# An antibody Fv on the acidic face of LpqN

The binder, an antibody Fv, covers a largely acidic surface of lipoprotein LpqN from Corynebacterium. An exposed loop runs between two strands at the centre of this surface, with helices on either side. Every structure and binding effect described here is a computer prediction, not a measurement.

Target sequence: MNVIAYDKSISEAPLANATAQLEQCSAMTVEVAGITQNVTTEQRPFEADASDGYAMVQTTESGDGAPLQVYTTVAEKNGVIVTIGVSTADEASIQAVNDTLDMILERV

Starting design: VH: QVQLVQSGAEVKKPGSSVKVSCKSSGGSRPVKRMSWVRQAPGQGLDWMGGIRFKDGKAAYAQKFQGRVTISADIFSNTAYMELNSLTSEDTAVYFCARVIGSEKYPIIDVWGQGTTVTVSS VL: QSALTQPPAVSGTPGQRVTISCSGSDSFMSKNGINWYQQFPGTAPKLLIYSNSNRMSVVPDRFSGSKSGTSASLAISGLQSEDEAEYYCAAWDNSLKAHVFGGGTQLTVL

The two are predicted to dock like this:
Amino acid sequence: MNVIAYDKSISEAPLANATAQLEQCSAMTVEVAGITQNVTTEQRPFEADASDGYAMVQTTESGDGAPLQVYTTVAEKNGVIVTIGVSTADEASIQAVNDTLDMILERV
Amino acid sequence: QVQLVQSGAEVKKPGSSVKVSCKSSGGSRPVKRMSWVRQAPGQGLDWMGGIRFKDGKAAYAQKFQGRVTISADIFSNTAYMELNSLTSEDTAVYFCARVIGSEKYPIIDVWGQGTTVTVSS
Amino acid sequence: QSALTQPPAVSGTPGQRVTISCSGSDSFMSKNGINWYQQFPGTAPKLLIYSNSNRMSVVPDRFSGSKSGTSASLAISGLQSEDEAEYYCAAWDNSLKAHVFGGGTQLTVL
């Protein structure tokens, strides 16, 4: 679980284009080290007490293994941006991320 | 899954008040925000107001301002809606509903079963 | 009058694709995401689609949402008799700080 929190004056990019990025980049193909990767992005419900925010699952598929999934949530409250991610999409891990976000947002 | 269970049906006289309760249970996380929506017979959905459990901060639709009071008890996970000075035009089904999303993009997602309030002489 | 306008009724036959429209002003539709609700008689509404096109996980994929210009649409493909219900579009109005519902559309399956 990766947690980053910072004053939004440093960067608003994680929130500024979120809706457009989620809609425009919901399915894409990228090439990494000569291997074609299919990346899909699915928005997930955002339930935290924040001024702005979103949650998503990104799924990366290649021809040689199980898909890789990353759950990411981003929130803004009281001028602080909090980003939390985990390299899985199982419901227990998503719940732990959302609980951690709630705990951080209580303190900002 | 989150469930919202409301108090039972009520029959009221004009000029009286009604207070409807909505208890949340289930789910892995407490409900943080609740809305109240009513529906008159054969009519559409009419947002009345909402509340944030954490600080009890309530907001009201202009049409109901001054007649409605929304409150919450964080310890019992229960929200309340009280509507005063009832008339026959207040005869409706009253729903509570959970609000998710950010303050910028709130979304009503889970609804209680509804409470029928009948105002008649 | 509501900021969101829906036709009062639409109909279709089983297996057809039907659409239910929801329209508003340019300024309202460009600023606000559209949610869609299904309501059967005597029951509470159920959220189908949020933020224009995001389907709830329990909702069949034959339901889809979109928004273009001043109009949002709920599409139902492979129409079934159990789809006969009232459908509402809704949005959060940031200027009023209020949730707004369309007038509702009764879908009849013939």

Binder residues carry H: for the heavy chain or L: for the light chain, and target residues have no prefix. Numbering is sequential along each chain and follows no antibody scheme. Each variant is built on the best design so far and compared with it.

## CDR-H3 and the light-chain edge

The first variant combines H:S102L and L:Y50F. H:Ser102 rests against Phe46 and Asp52, and the framework residue L:Tyr50 against Pro45. This binder is predicted to bind more weakly than the starting design, which stays in place.

The leucine keeps the serine's partners, and the phenylalanine spreads across Gln43, Arg44 and Pro45. Glu47 trades its salt bridge with H:Arg98 for one with H:Arg33. The added hydrophobic surface may not make up for this rearrangement.

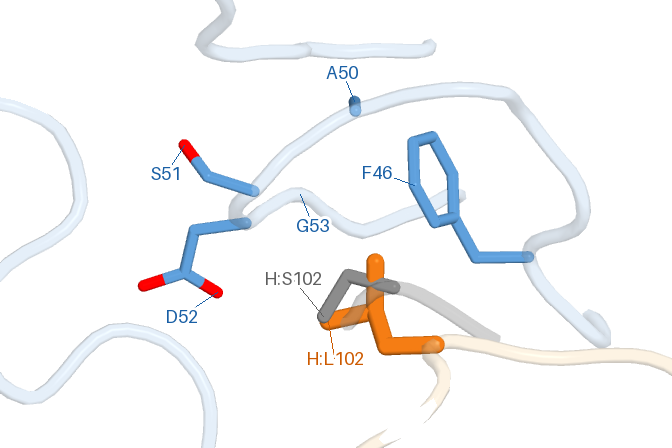
H:S102L near Phe46 and Asp52, with the old side chain in gray, the new one in orange and target residues in blue. Throughout, dashed lines are the polar contacts of just the one model drawn; only those that persist from model to model count as bonds in the text.

Next come H:I100H and L:Y50I, where the old side chains touch Glu47 and Pro45 respectively. Put simply, the pair is expected to loosen the binder's hold, and it is not kept.

The histidine touches Pro45 and hydrogen-bonds to Glu47, while L:Ile50 lies against Gln43. H:Arg98 again loses its salt bridge to Glu47, and a hydrogen bond may be a poor substitute.

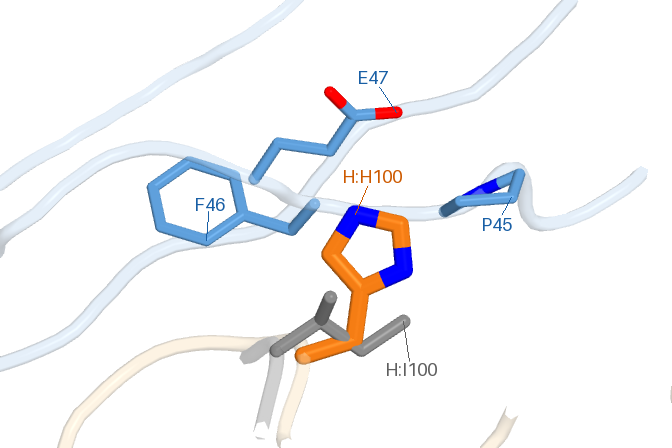
H:I100H beside Pro45, Phe46 and Glu47.

H:G101S and L:N54F alter a glycine that makes a backbone-to-backbone hydrogen bond with Phe46 and an asparagine that hydrogen-bonds to Gln43. With both applied, predicted binding is greatly reduced, so the starting design remains.

The binder cannot be placed reliably on the target. A side chain at H:101 might crowd the backbone pairing, and phenylalanine cannot replace the asparagine's hydrogen bond, so either could be responsible.

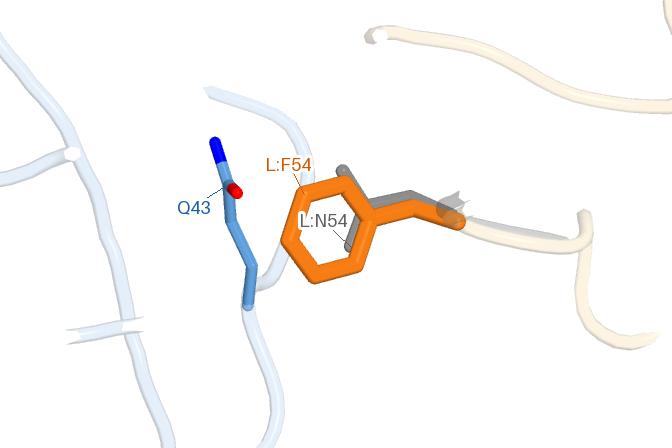
L:N54F near Gln43, with the variant overlaid on the earlier design's pose.

## CDR-H1, CDR-H2 and CDR-L2

H:R29Y is paired with L:Y50I. H:Arg29 forms salt bridges with Glu47 and Asp102 and touches Asn98, while L:Tyr50 sits on Pro45. The model suggests that affinity ends up far lower than before, and the variant is dropped.

No dependable pose emerges. The earlier variant with L:Y50I still had one, which points tentatively to the loss of a positive charge between two carboxylates.

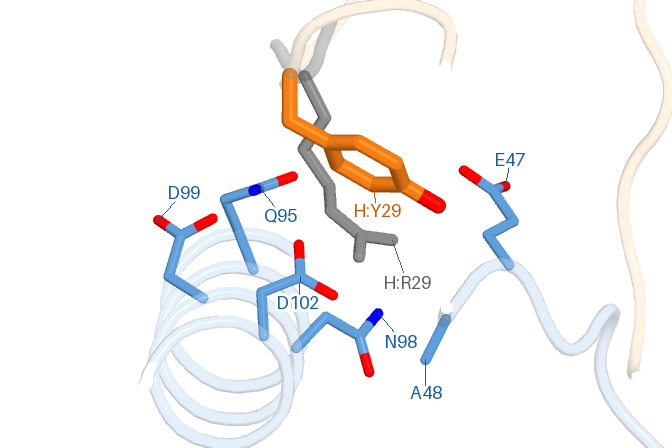
H:R29Y near Glu47, Asn98 and Asp102, overlaid on the earlier design's pose.

H:S28A and L:S53I replace two serines, the first hydrogen-bonded to Gln95 and the second without a steady partner. Of the starting design and this variant, the better predicted binder is the variant, which becomes the best design so far.

The alanine still touches Gln95, and the isoleucine reaches Glu23. Covering the aliphatic part of that glutamate plausibly helps, though the two substitutions are not tested separately.

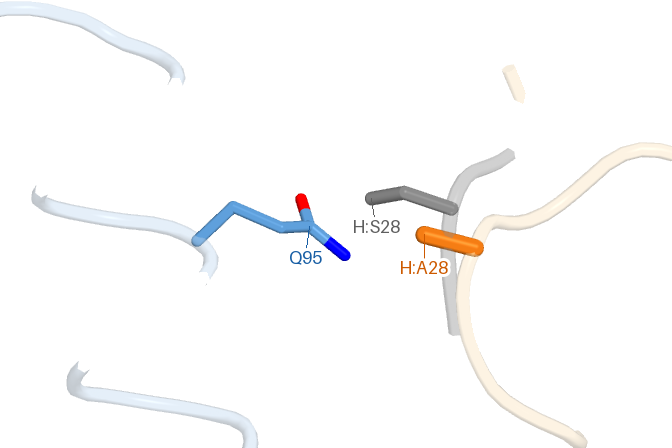
H:S28A next to Gln95.

The next variant carries H:K54Y and L:Y50H. H:Lys54 lies near the like-charged Lys77, while L:Tyr50 now hydrogen-bonds to the backbone of Gln43 and Arg44 as well as touching Pro45. This binder is computed to bind far more weakly than the best design so far and is set aside.

H:Tyr54 only grazes Asp49, and the histidine contacts just Gln43. Any relief of repulsion seems to be outweighed, perhaps by the lost hydrogen bonds or by having less positive charge facing an acidic surface.

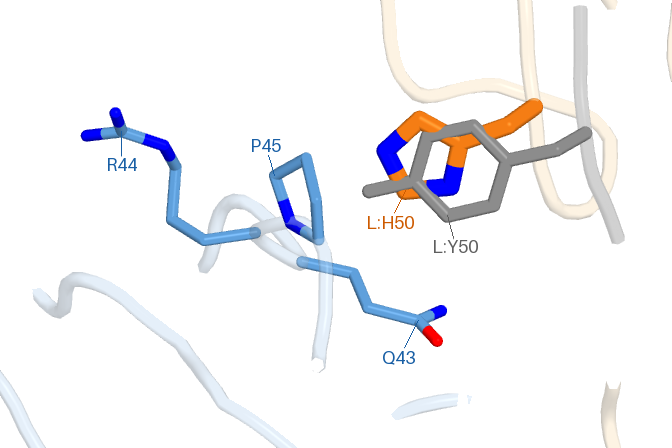
L:Y50H beside Gln43, Arg44 and Pro45.

H:A28R and L:N54T change the alanine on Gln95 and the asparagine hydrogen-bonded to Gln43. In short, the binder is predicted to stick more tightly, and both substitutions are carried forward.

The arginine retains contact with Gln95 and adds a salt bridge to Asp99, a likely benefit on this acidic helix. The threonine touches Gln43 without the hydrogen bond. Elsewhere, H:Tyr105 meets Thr19 and L:Asn52 meets Glu23, while L:Tyr50 loses some of its hold.

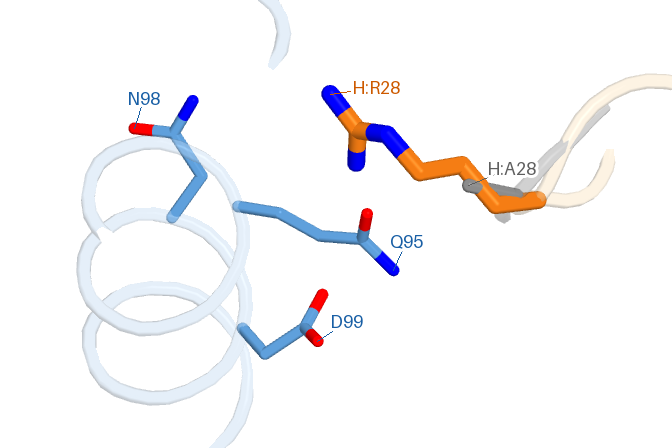
H:A28R alongside Gln95, Asn98 and Asp99.

## Around the central loop

H:G101A adds a methyl group to the glycine paired with Phe46, and L:S51T enlarges a serine that only brushes Glu23 and Gln43. With these in place, binding is expected to fall sharply, and neither is retained.

The modelled pose becomes unreliable. As with serine at H:101, there may be no room for a side chain, although the threonine could also contribute.

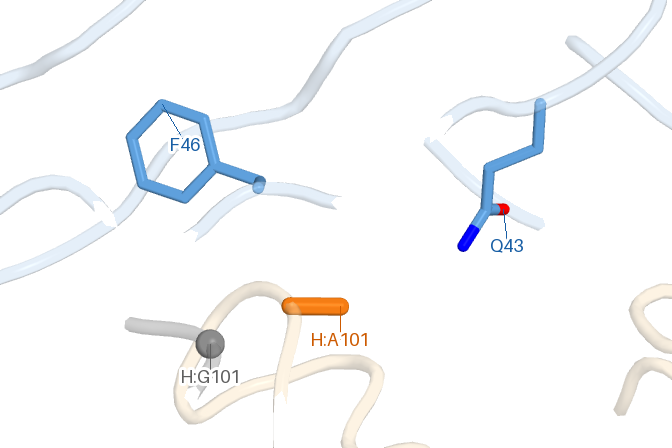
H:G101A near Gln43 and Phe46.

H:R29K and H:K32L both fall in CDR-H1. H:Arg29 bridges Glu47 and Asp102, while H:Lys32 bonds to the Glu47 backbone and also pairs with Asp102. The model puts affinity higher than before, making this the best design so far.

H:Lys29 now provides both the backbone hydrogen bond and the bridge to Asp102, and the leucine rests on Asp49. H:Arg28 gains Asn98 and Asp102, and H:Arg52 forms a salt bridge with Asp49. Thinning a crowded cluster of positive charges may let the remaining ones pair better.

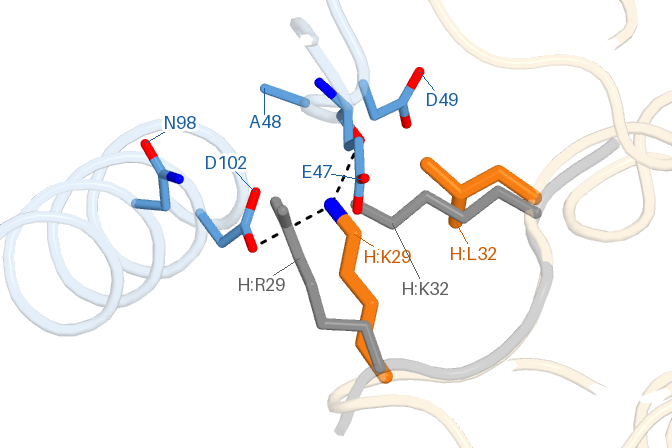
H:R29K and H:K32L among Glu47, Asp49 and Asp102.

H:I100F and H:G101I enlarge the isoleucine on Glu47 and the glycine bonded to Phe46. Between this variant and the best design so far, the latter is by far the stronger predicted binder and is kept.

The variant has no trustworthy placement. Two bulky side chains probably obstruct the close approach of CDR-H3 to the target's loop.

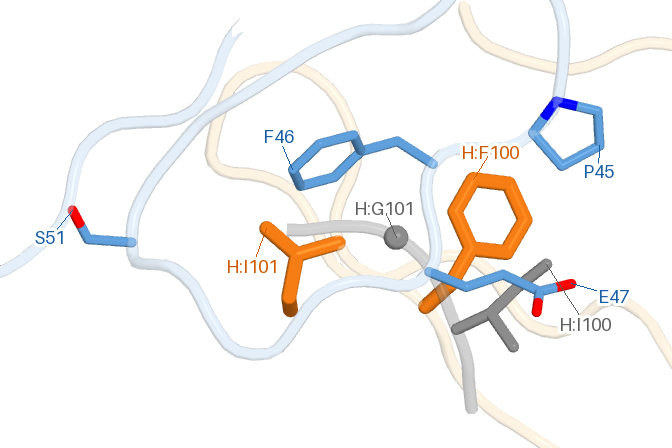
H:I100F and H:G101I near Pro45, Phe46 and Glu47.

H:R52K changes the arginine paired with Asp49, and L:G33P a glycine at the fringe of Glu23. This binder is predicted to bind about as strongly as the best design so far, which is retained.

Lysine preserves the salt bridge, suggesting that either positive side chain serves here. The proline has no steady contact. L:Asn52 gains a hydrogen bond to Glu23, while some packing against Glu23 and Thr19 disappears.

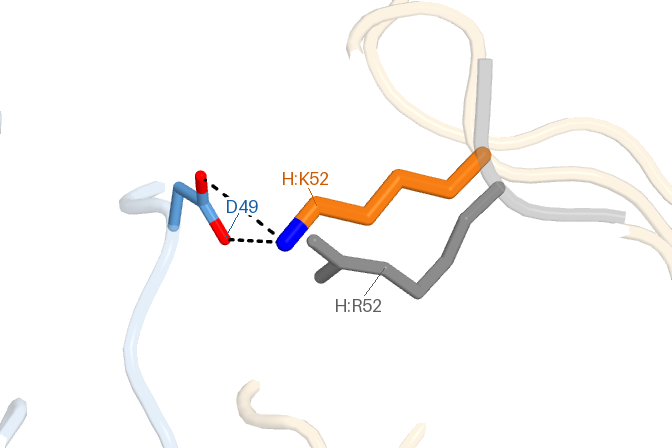
H:R52K facing Asp49.

H:G101L and H:S102N replace the glycine bonded to Phe46 and the serine against Phe46 and Asp52. Put plainly, the modelled binder sticks far less tightly, and the pair is discarded.

Once more the pose is uncertain. Every replacement of H:Gly101 has had this result, always alongside another substitution, so a need for glycine is a strong inference but unproven.

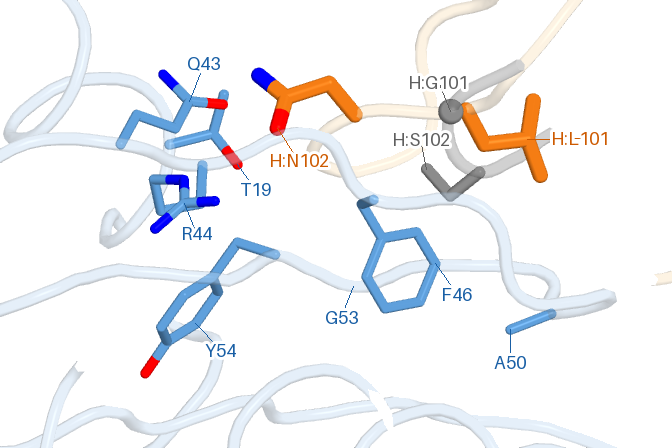
H:G101L and H:S102N near Phe46 and Ala50, overlaid on the earlier design's pose.

## The flanking helices and strands

H:R28S comes with L:I53N. The arginine touches Gln95 and Asn98 and bridges Asp99 and Asp102, while the isoleucine covers Glu23 and Gln24. With both applied, predicted binding is reduced, so the best design so far stands.

The serine offers only a hydrogen bond to Gln95, and the asparagine finds no steady partner. Neighbouring contacts with Thr19 and Glu23 also fade. This fits the earlier gains at these positions, without showing which matters more.

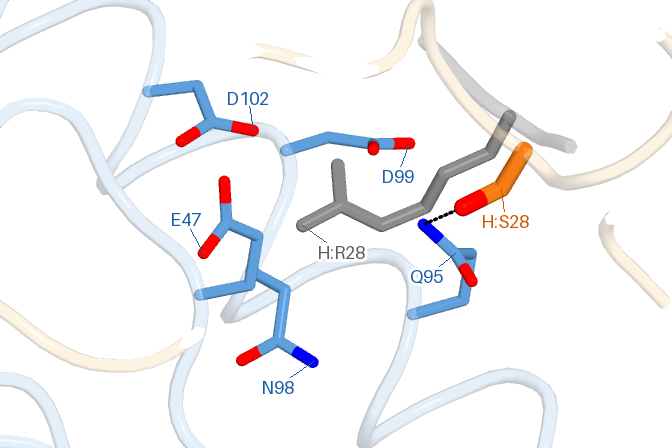
H:R28S near Gln95, Asn98, Asp99 and Asp102.

H:R52H and L:T54D affect the salt bridge to Asp49 and the contact with Gln43. The model indicates much lower affinity, and the variant goes no further.

Both new residues hydrogen-bond to the same partners. However, histidine is mostly neutral and aspartate adds negative charge, which probably suits this acidic face poorly.

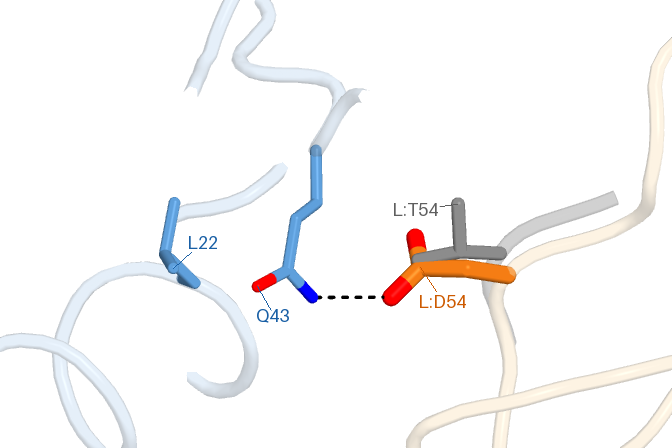
L:T54D near Leu22 and Gln43.

H:E103F and H:K104A change residues whose backbones pair with Ala50 and Ser51 respectively. The glutamate also lies close to the like-charged Asp49, and the lysine forms a salt bridge with Asp52. Of the two designs, the best so far is much the better predicted binder and stays.

The pose shifts. The phenylalanine touches Phe46, Ala50, Ser51 and Asp52, while the alanine only skims Thr19. Both backbone bonds and the salt bridge vanish, and H:Ser102 loses its partners, which likely costs more than the aromatic contact returns.

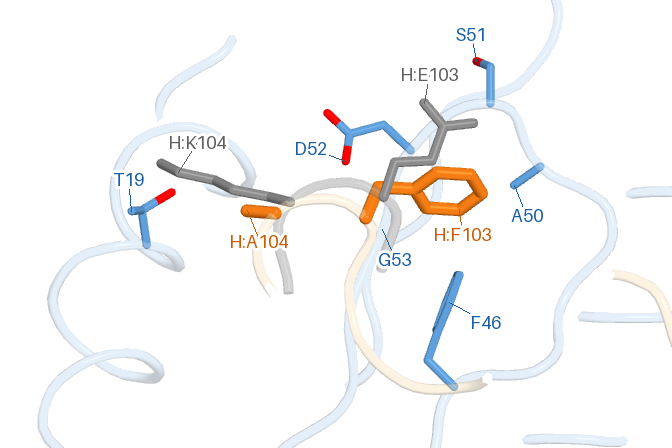
H:E103F and H:K104A near Phe46, Ala50, Ser51 and Asp52, with the old binder overlaid on the new pose.

## What this surface asks of a binder

The best design overall carries H:S28R, H:R29K, H:K32L, L:S53I and L:N54T. It is predicted to bind far better than the starting design, with a confidently modelled interface.

Final design: VH: QVQLVQSGAEVKKPGSSVKVSCKSSGGRKPVLRMSWVRQAPGQGLDWMGGIRFKDGKAAYAQKFQGRVTISADIFSNTAYMELNSLTSEDTAVYFCARVIGSEKYPIIDVWGQGTTVTVSS VL: QSALTQPPAVSGTPGQRVTISCSGSDSFMSKNGINWYQQFPGTAPKLLIYSNITRMSVVPDRFSGSKSGTSASLAISGLQSEDEAEYYCAAWDNSLKAHVFGGGTQLTVL

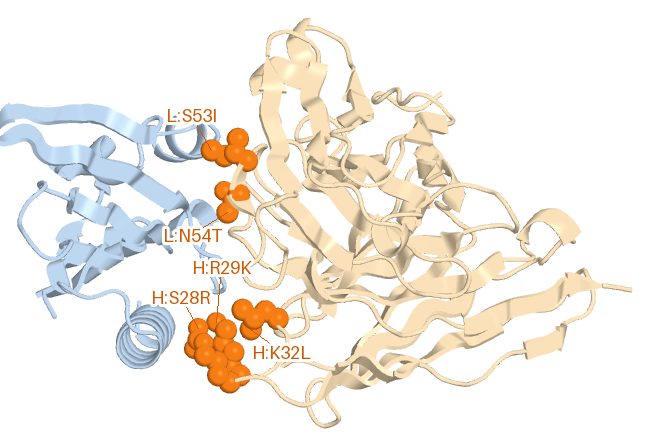
The whole final complex, with the target in pale blue, the binder in pale orange and side chains that differ from the start as orange spheres.

The predictions favor well-placed positive charges. These are arginine at H:28 for Asp99 and Asp102, lysine at H:29 for Asp102, and arginine or lysine at H:52 for Asp49. H:Lys54 pairs with Asp49 and Glu106, H:Arg98 with Glu47, and H:Lys104 with Asp52. Not every site needs a charge, since the best design has leucine at H:32.

They also favor a CDR-H3 whose backbone pairs with Phe46, Ala50 and Ser51, with glycine at H:101 and the original residues around it. On the light chain, the preferred set is tyrosine at L:50 by Arg44, isoleucine at L:53 over Glu23 and Gln24, and threonine at L:54 against Gln43.

Since substitutions come in pairs, these single-position preferences are inferences. The predictions argue against any side chain at H:101, added bulk in CDR-H3, replacing L:Tyr50, trading salt bridges for aromatic contacts, and bringing more negative charge to this face.